# Mutating a minibinder against a FeoA-like domain

A tyrosine stood at the centre of this binding site, offering its backbone to a strand of the binder and its ring to a helix. It belongs to the target, a ferrous iron transporter FeoA-like domain-containing protein from Bacteroidota. All structures and effects on binding described here were computed, not measured.

Target sequence: MSVADAKTIRLSELPTGTRAVIKEHEQTDFKLTLMEMGCIPGEPVWIEMIAPMGDPMAIQIAGYYLSIRKQDAESIWVEVTPNYPNP

Starting 72-residue minibinder: GEEDEYFEISGIELIPLDKNDNVFLAIRAEPAPKSEARRILEDAARELSKYSSESAKDNLEIVELFLEEVDQ

Here is the predicted structure of the unmutated complex.
Amino acid sequence: MSVADAKTIRLSELPTGTRAVIKEHEQTDFKLTLMEMGCIPGEPVWIEMIAPMGDPMAIQIAGYYLSIRKQDAESIWVEVTPNYPNP
Amino acid sequence: GEEDEYFEISGIELIPLDKNDNVFLAIRAEPAPKSEARRILEDAARELSKYSSESAKDNLEIVELFLEEVDQ
């Protein structure tokens, strides 16, 4: 049985609490800044919280919570990991 | 023990993106005593309130949501 049916979605579509890994970034003005903060392919990521209007959101990655906008999260592709290790 | 609780906020950085008041919020997600995390968040909220950009307003909303959690 496969460990995961990997599901590639935009980060903006990731449910809070669901773990994923960064797959790729589309071209954005924030790409370099995000990558410098550790938002790089293969890094685990999850949404810690989303503001009531659906924007902005706080993601956790590389030891940080980063505040990003939904439009920025739409430019980030993640692979959902249903069997991401549960501690 | 609520007085033994830690919160995963040990620091906050506001990073200017350009001179048009856009600001990037990065919060260090390391354990700190709840009272320290609250103080850090309150200071960040005060600093963010000085800006009028949409990014600063978005960042302030995130900080206030964390404050609600730490005050639980």

That tyrosine was target Tyr65. The binder's second strand ran alongside it, with Leu25, Ile27 and the adjoining Ala29 making backbone hydrogen bonds to target Ser67, Tyr65 and Gly63. The binder's second helix laid Ile62, Leu65 and Phe66 across a patch that included target Met49, Ala51 and Ala58.

## R28E+E54W+E61P

In the starting binder, Arg28 rested on target Tyr64, Glu54 grazed target Arg69, and Glu61 lay against target Ala51. The three mutations together neither raised nor lowered predicted affinity appreciably, so the starting design stayed.

All three new side chains only brushed the target. Binder Ala29 lost its hydrogen bond to target Gly63 while binder Ile62 gained packing, so losses and gains may have cancelled.

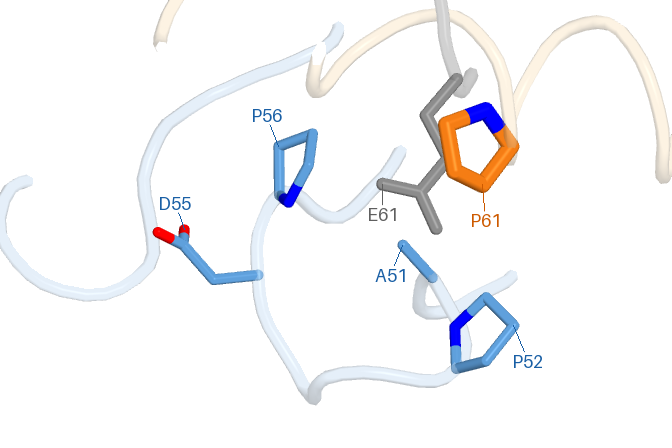
Binder mutation E61P, with the old side chain gray, the new one orange, and target Ala51, Pro52, Asp55 and Pro56 blue. Here and below, any dashes link polar atoms that lie close in one sampled model; the discussion ignores those that don't recur across predictions.

## D58K

Binder Asp58 touched target Pro56 and formed a salt bridge with target Arg69. Reversing its charge is worth a look, because it improved predicted binding, and D58K was carried forward.

Lys58 lay against both residues, which put two positive charges close together. These contacts do not explain the gain, though nearby target Asp55 may have suited a lysine better than another aspartate.

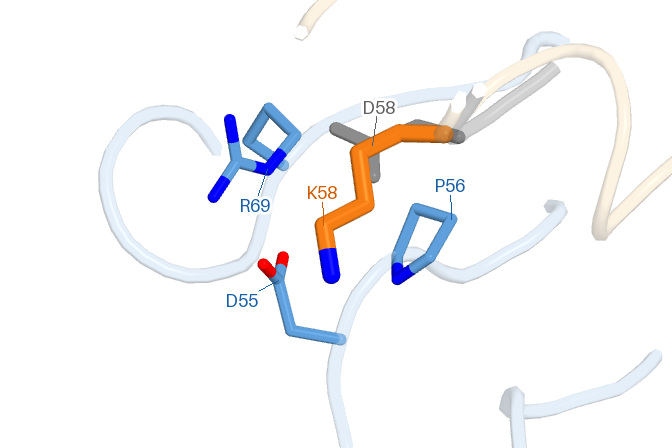
D58K beside target Asp55, Pro56 and Arg69.

## A29K

Binder Ala29, in a loop, hydrogen-bonded to target Gly63 and nestled against Tyr64 and Tyr65. The computed verdict was that lysine here greatly weakened binding, and the mutant was dropped.

Lys29 kept the backbone bond but exchanged target Tyr64 for Gln60, and binder Glu8 lost contact with target Tyr65. Poorer packing around the tyrosines may have mattered in this particular design, but the changes were modest for so large a loss.

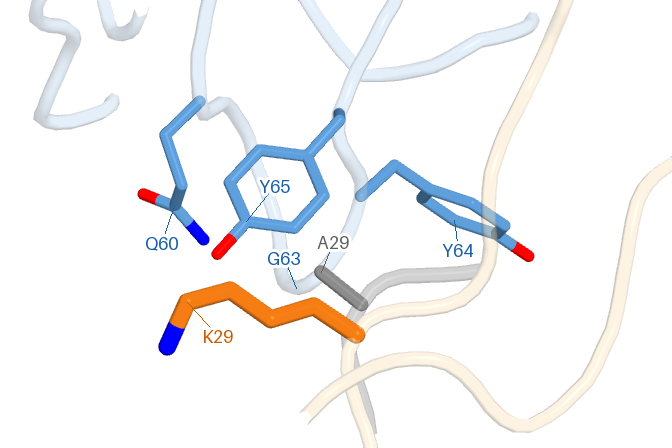
A29K with target Gln60, Gly63, Tyr64 and Tyr65.

## L17A+R28S+F66L

Binder Leu17 reached from a loop to target Phe30, Arg28 skimmed target Gly63 and Tyr64, and Phe66 covered target Glu48, Met49, Ala58 and Tyr65. Consider shrinking all three. Relative to the best design so far, predicted affinity fell sharply.

No reliable bound arrangement emerged. Lost hydrophobic surface is a plausible cause, but no single mutation can be blamed.

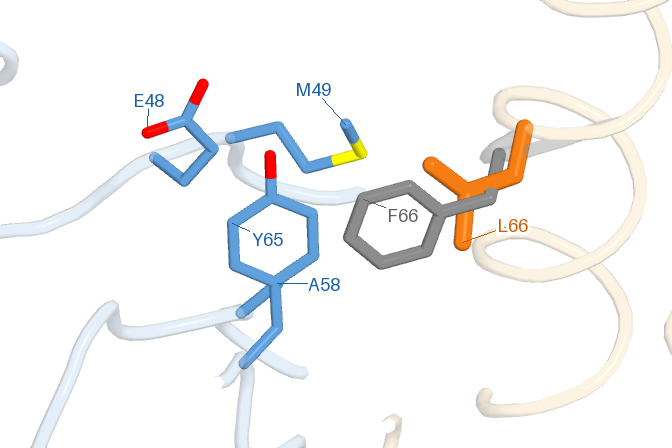
F66L near target Glu48, Met49, Ala58 and Tyr65.

## L25I+N59F+F66W

Binder Leu25 and Asn59 both hydrogen-bonded to target Ser67, while Phe66 sat against target Met49 and Tyr65. This combination is instructive because it severely impaired modelled binding.

The mutant could not be placed with confidence. Phenylalanine cannot make asparagine's side-chain hydrogen bond, and two bulkier residues may have crowded the helix face.

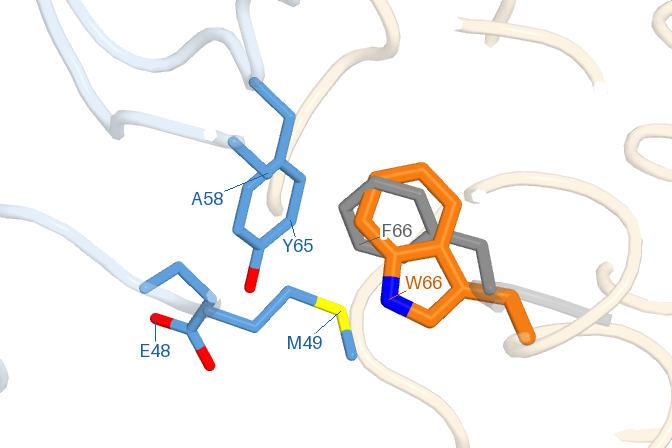
F66W near target Glu48, Met49, Ala58 and Tyr65.

## E61A

Glu61, on the binder's second helix, now leaned on target Pro56. The prediction was that trimming it to alanine weakened binding greatly, so glutamate stayed.

Ala61 made no lasting contact. Binder Lys58 and Ile62 lost touch with target Arg69 and Met57, respectively, while binder Ile15 reached target Met37. The helix may have shifted, although the earlier tolerance of a mutant containing E61P argues against a strict need for glutamate.

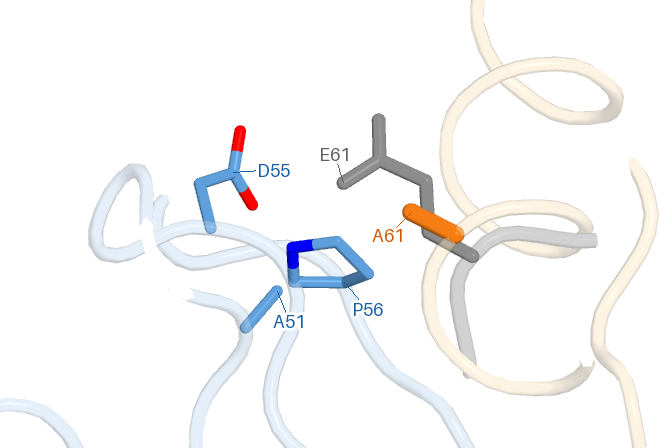
E61A beside target Ala51, Asp55 and Pro56.

## E2P+L14F+F24M

Binder Glu2, in a loop, and Leu14, in the first strand, had no stable target contacts, whereas Phe24 in the second strand met target Thr33, Leu34 and Leu66. Relative to the best design so far, this mutant's predicted affinity was much higher, and all three mutations were kept.

Met24 touched target Leu34, Leu66 and Ser67. Binder Leu25 gained a further hydrogen bond to Ser67, and binder Leu17 and Asp18 replaced Lys58 beside target Arg69, with Asp18 forming a salt bridge. Flexible methionine may have let the strand settle. Pro2 and Phe14 stayed off the target but could have helped through the fold, so the credit belongs to the set.

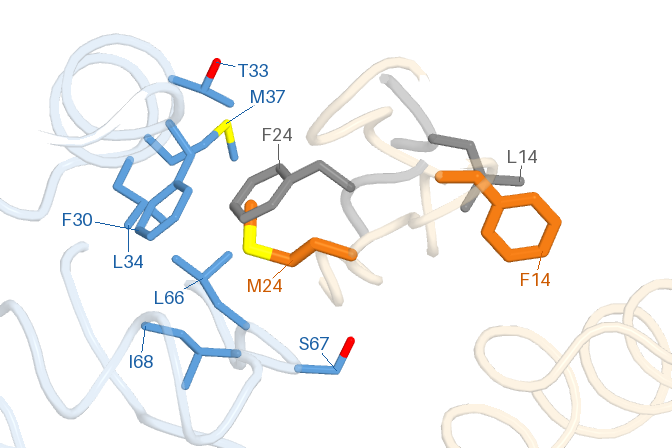
F24M and L14F, with target residues including Thr33, Leu34, Leu66 and Ser67.

## A29K+Y51R+E61A

Binder Ala29 still met target Gly63 and both tyrosines, loop residue Tyr51 had no regular partner, and Glu61 now touched target Pro52 and Met53. The mutant deserves attention because it hardly moved predicted binding. It was not kept.

Lys29 reached target Gln60 and Tyr65 without the Gly63 bond, Arg51 stayed clear, and Ala61 only grazed the target. A29K and E61A had each been very costly alone, so their effects apparently depended on the surrounding sequence. The contacts do not show why.

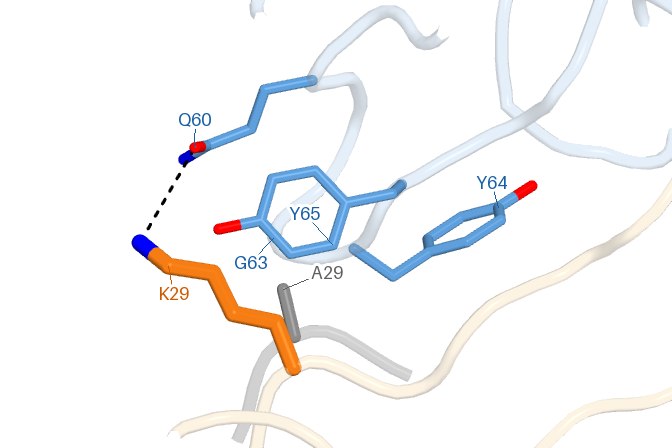
A29K among target Gln60, Gly63, Tyr64 and Tyr65.

## R28L

Binder Arg28 lay along target Tyr64. By the computed estimate, leucine left binding essentially unchanged, and arginine was retained.

Leu28 touched the same ring. This suggests that the contact relied on the side chain's hydrocarbon portion more than its charge.

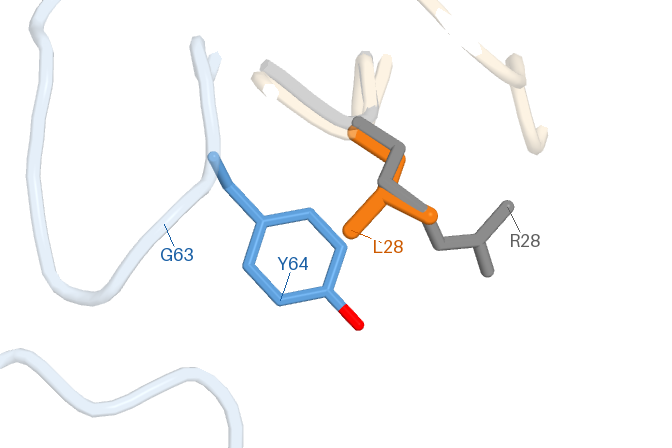
R28L next to target Gly63 and Tyr64.

## I9W+L17K+E61D

In the binder's loops, Ile9 brushed target Tyr65 and Leu17 rested on target Arg69, while helical Glu61 met target Pro52 and Met53. Consider changing all three. Expected affinity dropped far below that of the best design so far.

There was no trustworthy complex to inspect. Lys17 may have been repelled by target Arg69, but the bulky tryptophan or shorter acid could also have been responsible.

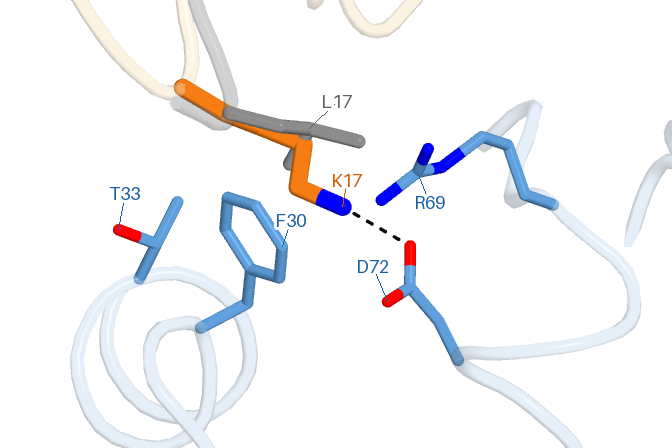
L17K with target Phe30, Thr33, Arg69 and Asp72.

## R28E+A29L+L65P

Binder Arg28 and Ala29 held the end of the paired strand near target Tyr64, and binder Leu65 covered target Met49. These mutations merit a look because they badly impaired predicted binding.

The binder adopted a different pose, with Leu29 against target Phe30 and Leu34, Glu28 just reaching target Arg69, and Pro65 disengaged. Proline lacks the backbone NH that helices use for hydrogen bonding, so it may have distorted the helix as well as removing leucine's packing.

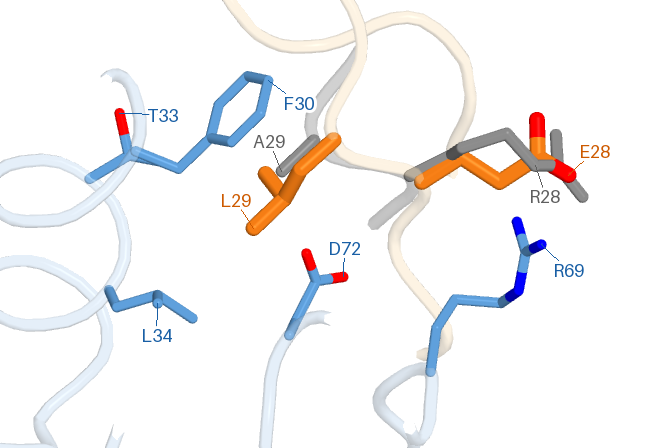
A29L and R28E near target Phe30, Leu34 and Arg69, with the old binder laid onto the new pose.

## L25D+A26I+R28Q

Along the binder's second strand, Leu25 paired with target Ser67, and Ala26 and Arg28 flanked target Tyr64. The forecast for this mutant was much weaker binding.

Its position on the target was uncertain. Aspartate is a poor strand former and costly to bury, and isoleucine may have been too large for alanine's space. Either could have upset the pairing.

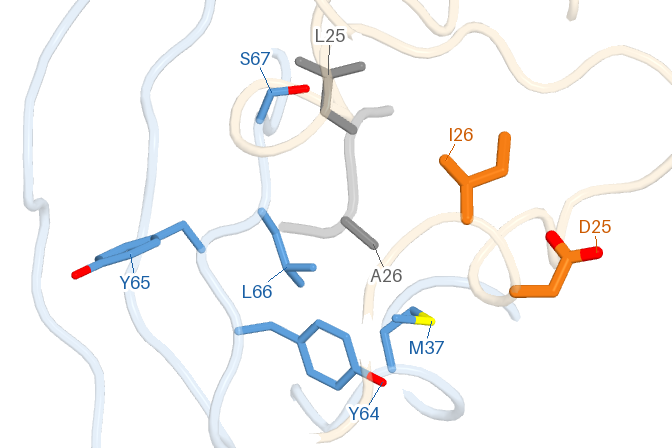
L25D and A26I along target Tyr64 to Ser67, with the mutant laid onto the earlier design's pose.

## I9V+A26F+F66G

Binder Ile9 lightly touched target Tyr65, Ala26 abutted target Tyr64, and Phe66 spanned target Met49, Ala58 and Tyr65. Against the best design so far, these mutations lowered modelled affinity steeply.

No dependable pose was found. Glycine removes the aromatic ring and tends to destabilize helices, while phenylalanine at position 26 may have wedged the strands apart.

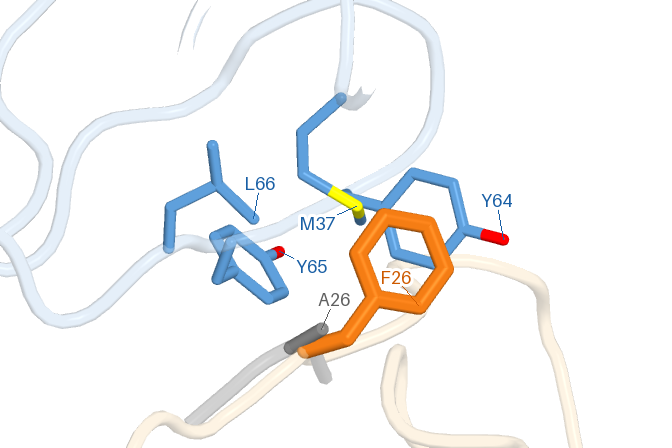
A26F near target Met37, Tyr64 and Leu66, with the mutant laid onto the earlier design's pose.

## I9L+A26Q+F66R

The same binder residues changed again: Ile9 by target Tyr65, Ala26 by target Tyr64, and Phe66 over the target's Met49 patch. The result is worth examining because predicted binding suffered heavily despite new contacts.

Gln26 touched target Met37, Tyr64 and Leu66, and binder Arg66 formed a salt bridge with target Glu48. However, the backbone bond to target Gly63 and the salt bridge to target Arg69 disappeared. Placing polar groups against largely hydrophobic surfaces probably cost more than the new contacts returned.

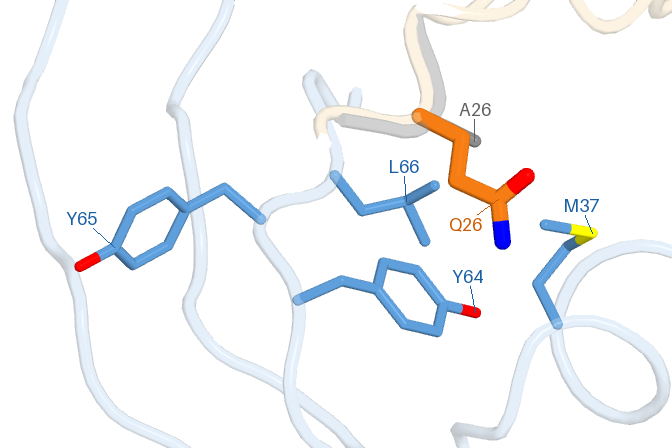
A26Q with target Met37, Tyr64, Tyr65 and Leu66.

## V23L+A29K+E69R

Binder Val23, in the second strand, had no persistent target contact, Ala29 met target Gly63 and the tyrosines, and helical Glu69 sat near the like-charged target Glu48. The prediction was that this mutant strengthened binding, and all three mutations were carried forward.

Binder Arg69 formed a salt bridge with target Glu48 and lay against Met49. Lys29 kept the Gly63 bond while touching target Gln60 and Tyr65, and Leu23 grazed target Ser67. Elsewhere, binder Ile15, Leu17 and Asn22 gained contacts with target Met37, Thr33 and Arg69, respectively. Turning repulsion into attraction is an appealing explanation, but E69R was never tested alone.

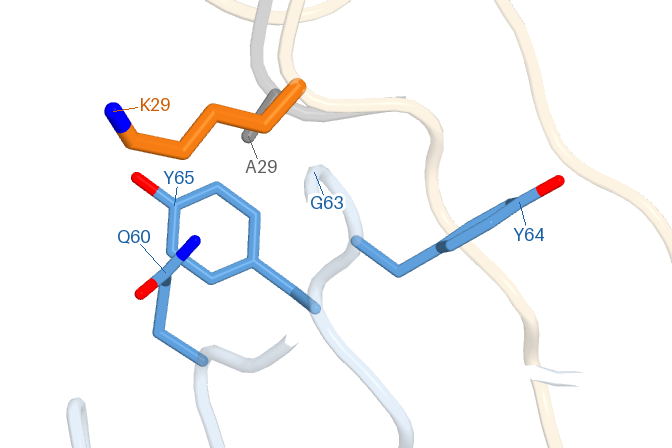
A29K against target Gln60, Gly63, Tyr64 and Tyr65.

## A26P+R28N+E61R

Binder Ala26 and Arg28 bordered target Tyr64, while Glu61 touched target Pro52 and hydrogen-bonded to the backbone of Met53. Consider replacing all three. Computed affinity was far lower than for the best design so far.

The complex could not be modelled convincingly. Proline may have disrupted the strand, and arginine's side chain cannot accept a hydrogen bond as glutamate's can.

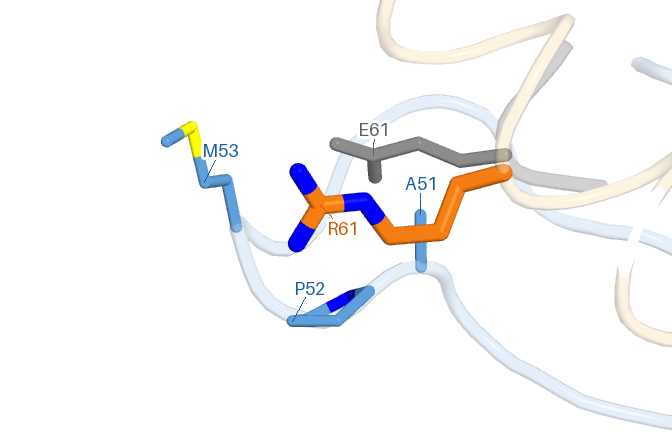
E61R beside target Ala51, Pro52 and Met53.

## L23T+R28S+R69D

Binder Leu23 skimmed target Ser67, Arg28 rested on target Tyr64, and binder Arg69 paired with target Glu48. This mutant is informative because it strongly impaired predicted binding, and it was discarded.

No clear pose emerged. Aspartate would return a negative charge to the neighbourhood of target Glu48, though lost packing at binder position 28 may also have contributed.

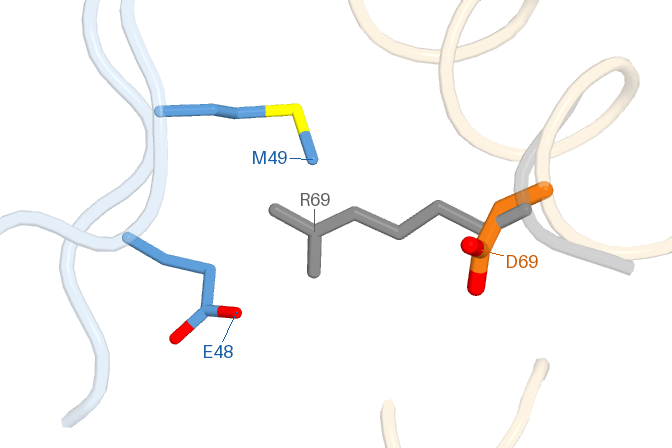
R69D near target Glu48 and Met49, with the mutant laid onto the earlier design's pose.

## The design carrying E2P+L14F+V23L+F24M+A29K+D58K+E69R

The best design overall was predicted to bind far better than the starting one. In its modelled complex, binder Lys58 formed a salt bridge with target Asp55, a possible clue to the earlier gain from D58K.

Final sequence: GPEDEYFEISGIEFIPLDKNDNLMLAIRKEPAPKSEARRILEDAARELSKYSSESAKKNLEIVELFLERVDQ

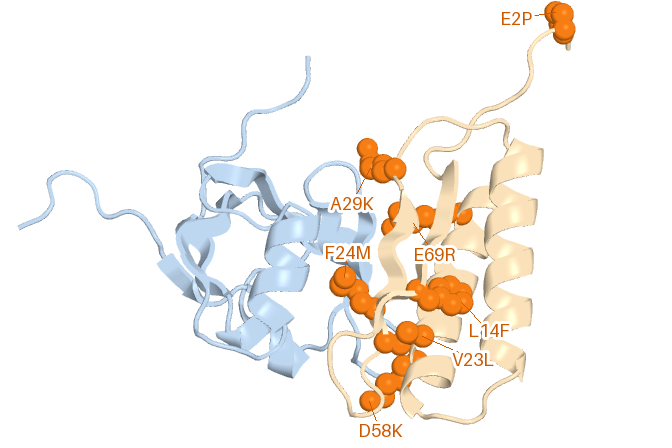
The final complex, with the target pale blue, the binder pale orange, and side chains that differ from the start as orange spheres.

## What this target wants from a binder

The predictions favored a binder strand paired with target Gly63, Tyr65 and Ser67 through the backbones of positions 29, 27 and 25. The preferred side chains were mostly hydrophobic: Met24 toward target Leu34 and Leu66, then Leu25, a small Ala26 and Ile27. Every mutant replacing Leu25 or Ala26 fared far worse, though always with other mutations present. Position 28 accepted arginine or leucine against target Tyr64, and lysine at 29 suited only some backgrounds. Nearby, binder Ile15 and Leu17 covered the target helix bearing Phe30, Thr33 and Met37.

On the binder's helix, the predictions favored hydrophobic Ile62, Leu65 and Phe66 around target Met49. Polar partners ringed this patch: binder Lys58 for target Asp55, binder Arg69 for target Glu48, Asn59 for target Ser67 and, less consistently, Glu61 for the target's Met53 backbone.

The modelled losses, mostly from combined mutations, argue against proline or aspartate within the paired strand, bulk at position 26, replacing Leu17 or Phe66, and an acid facing target Glu48. They also argue for rechecking each mutation whenever the rest of the binder changes.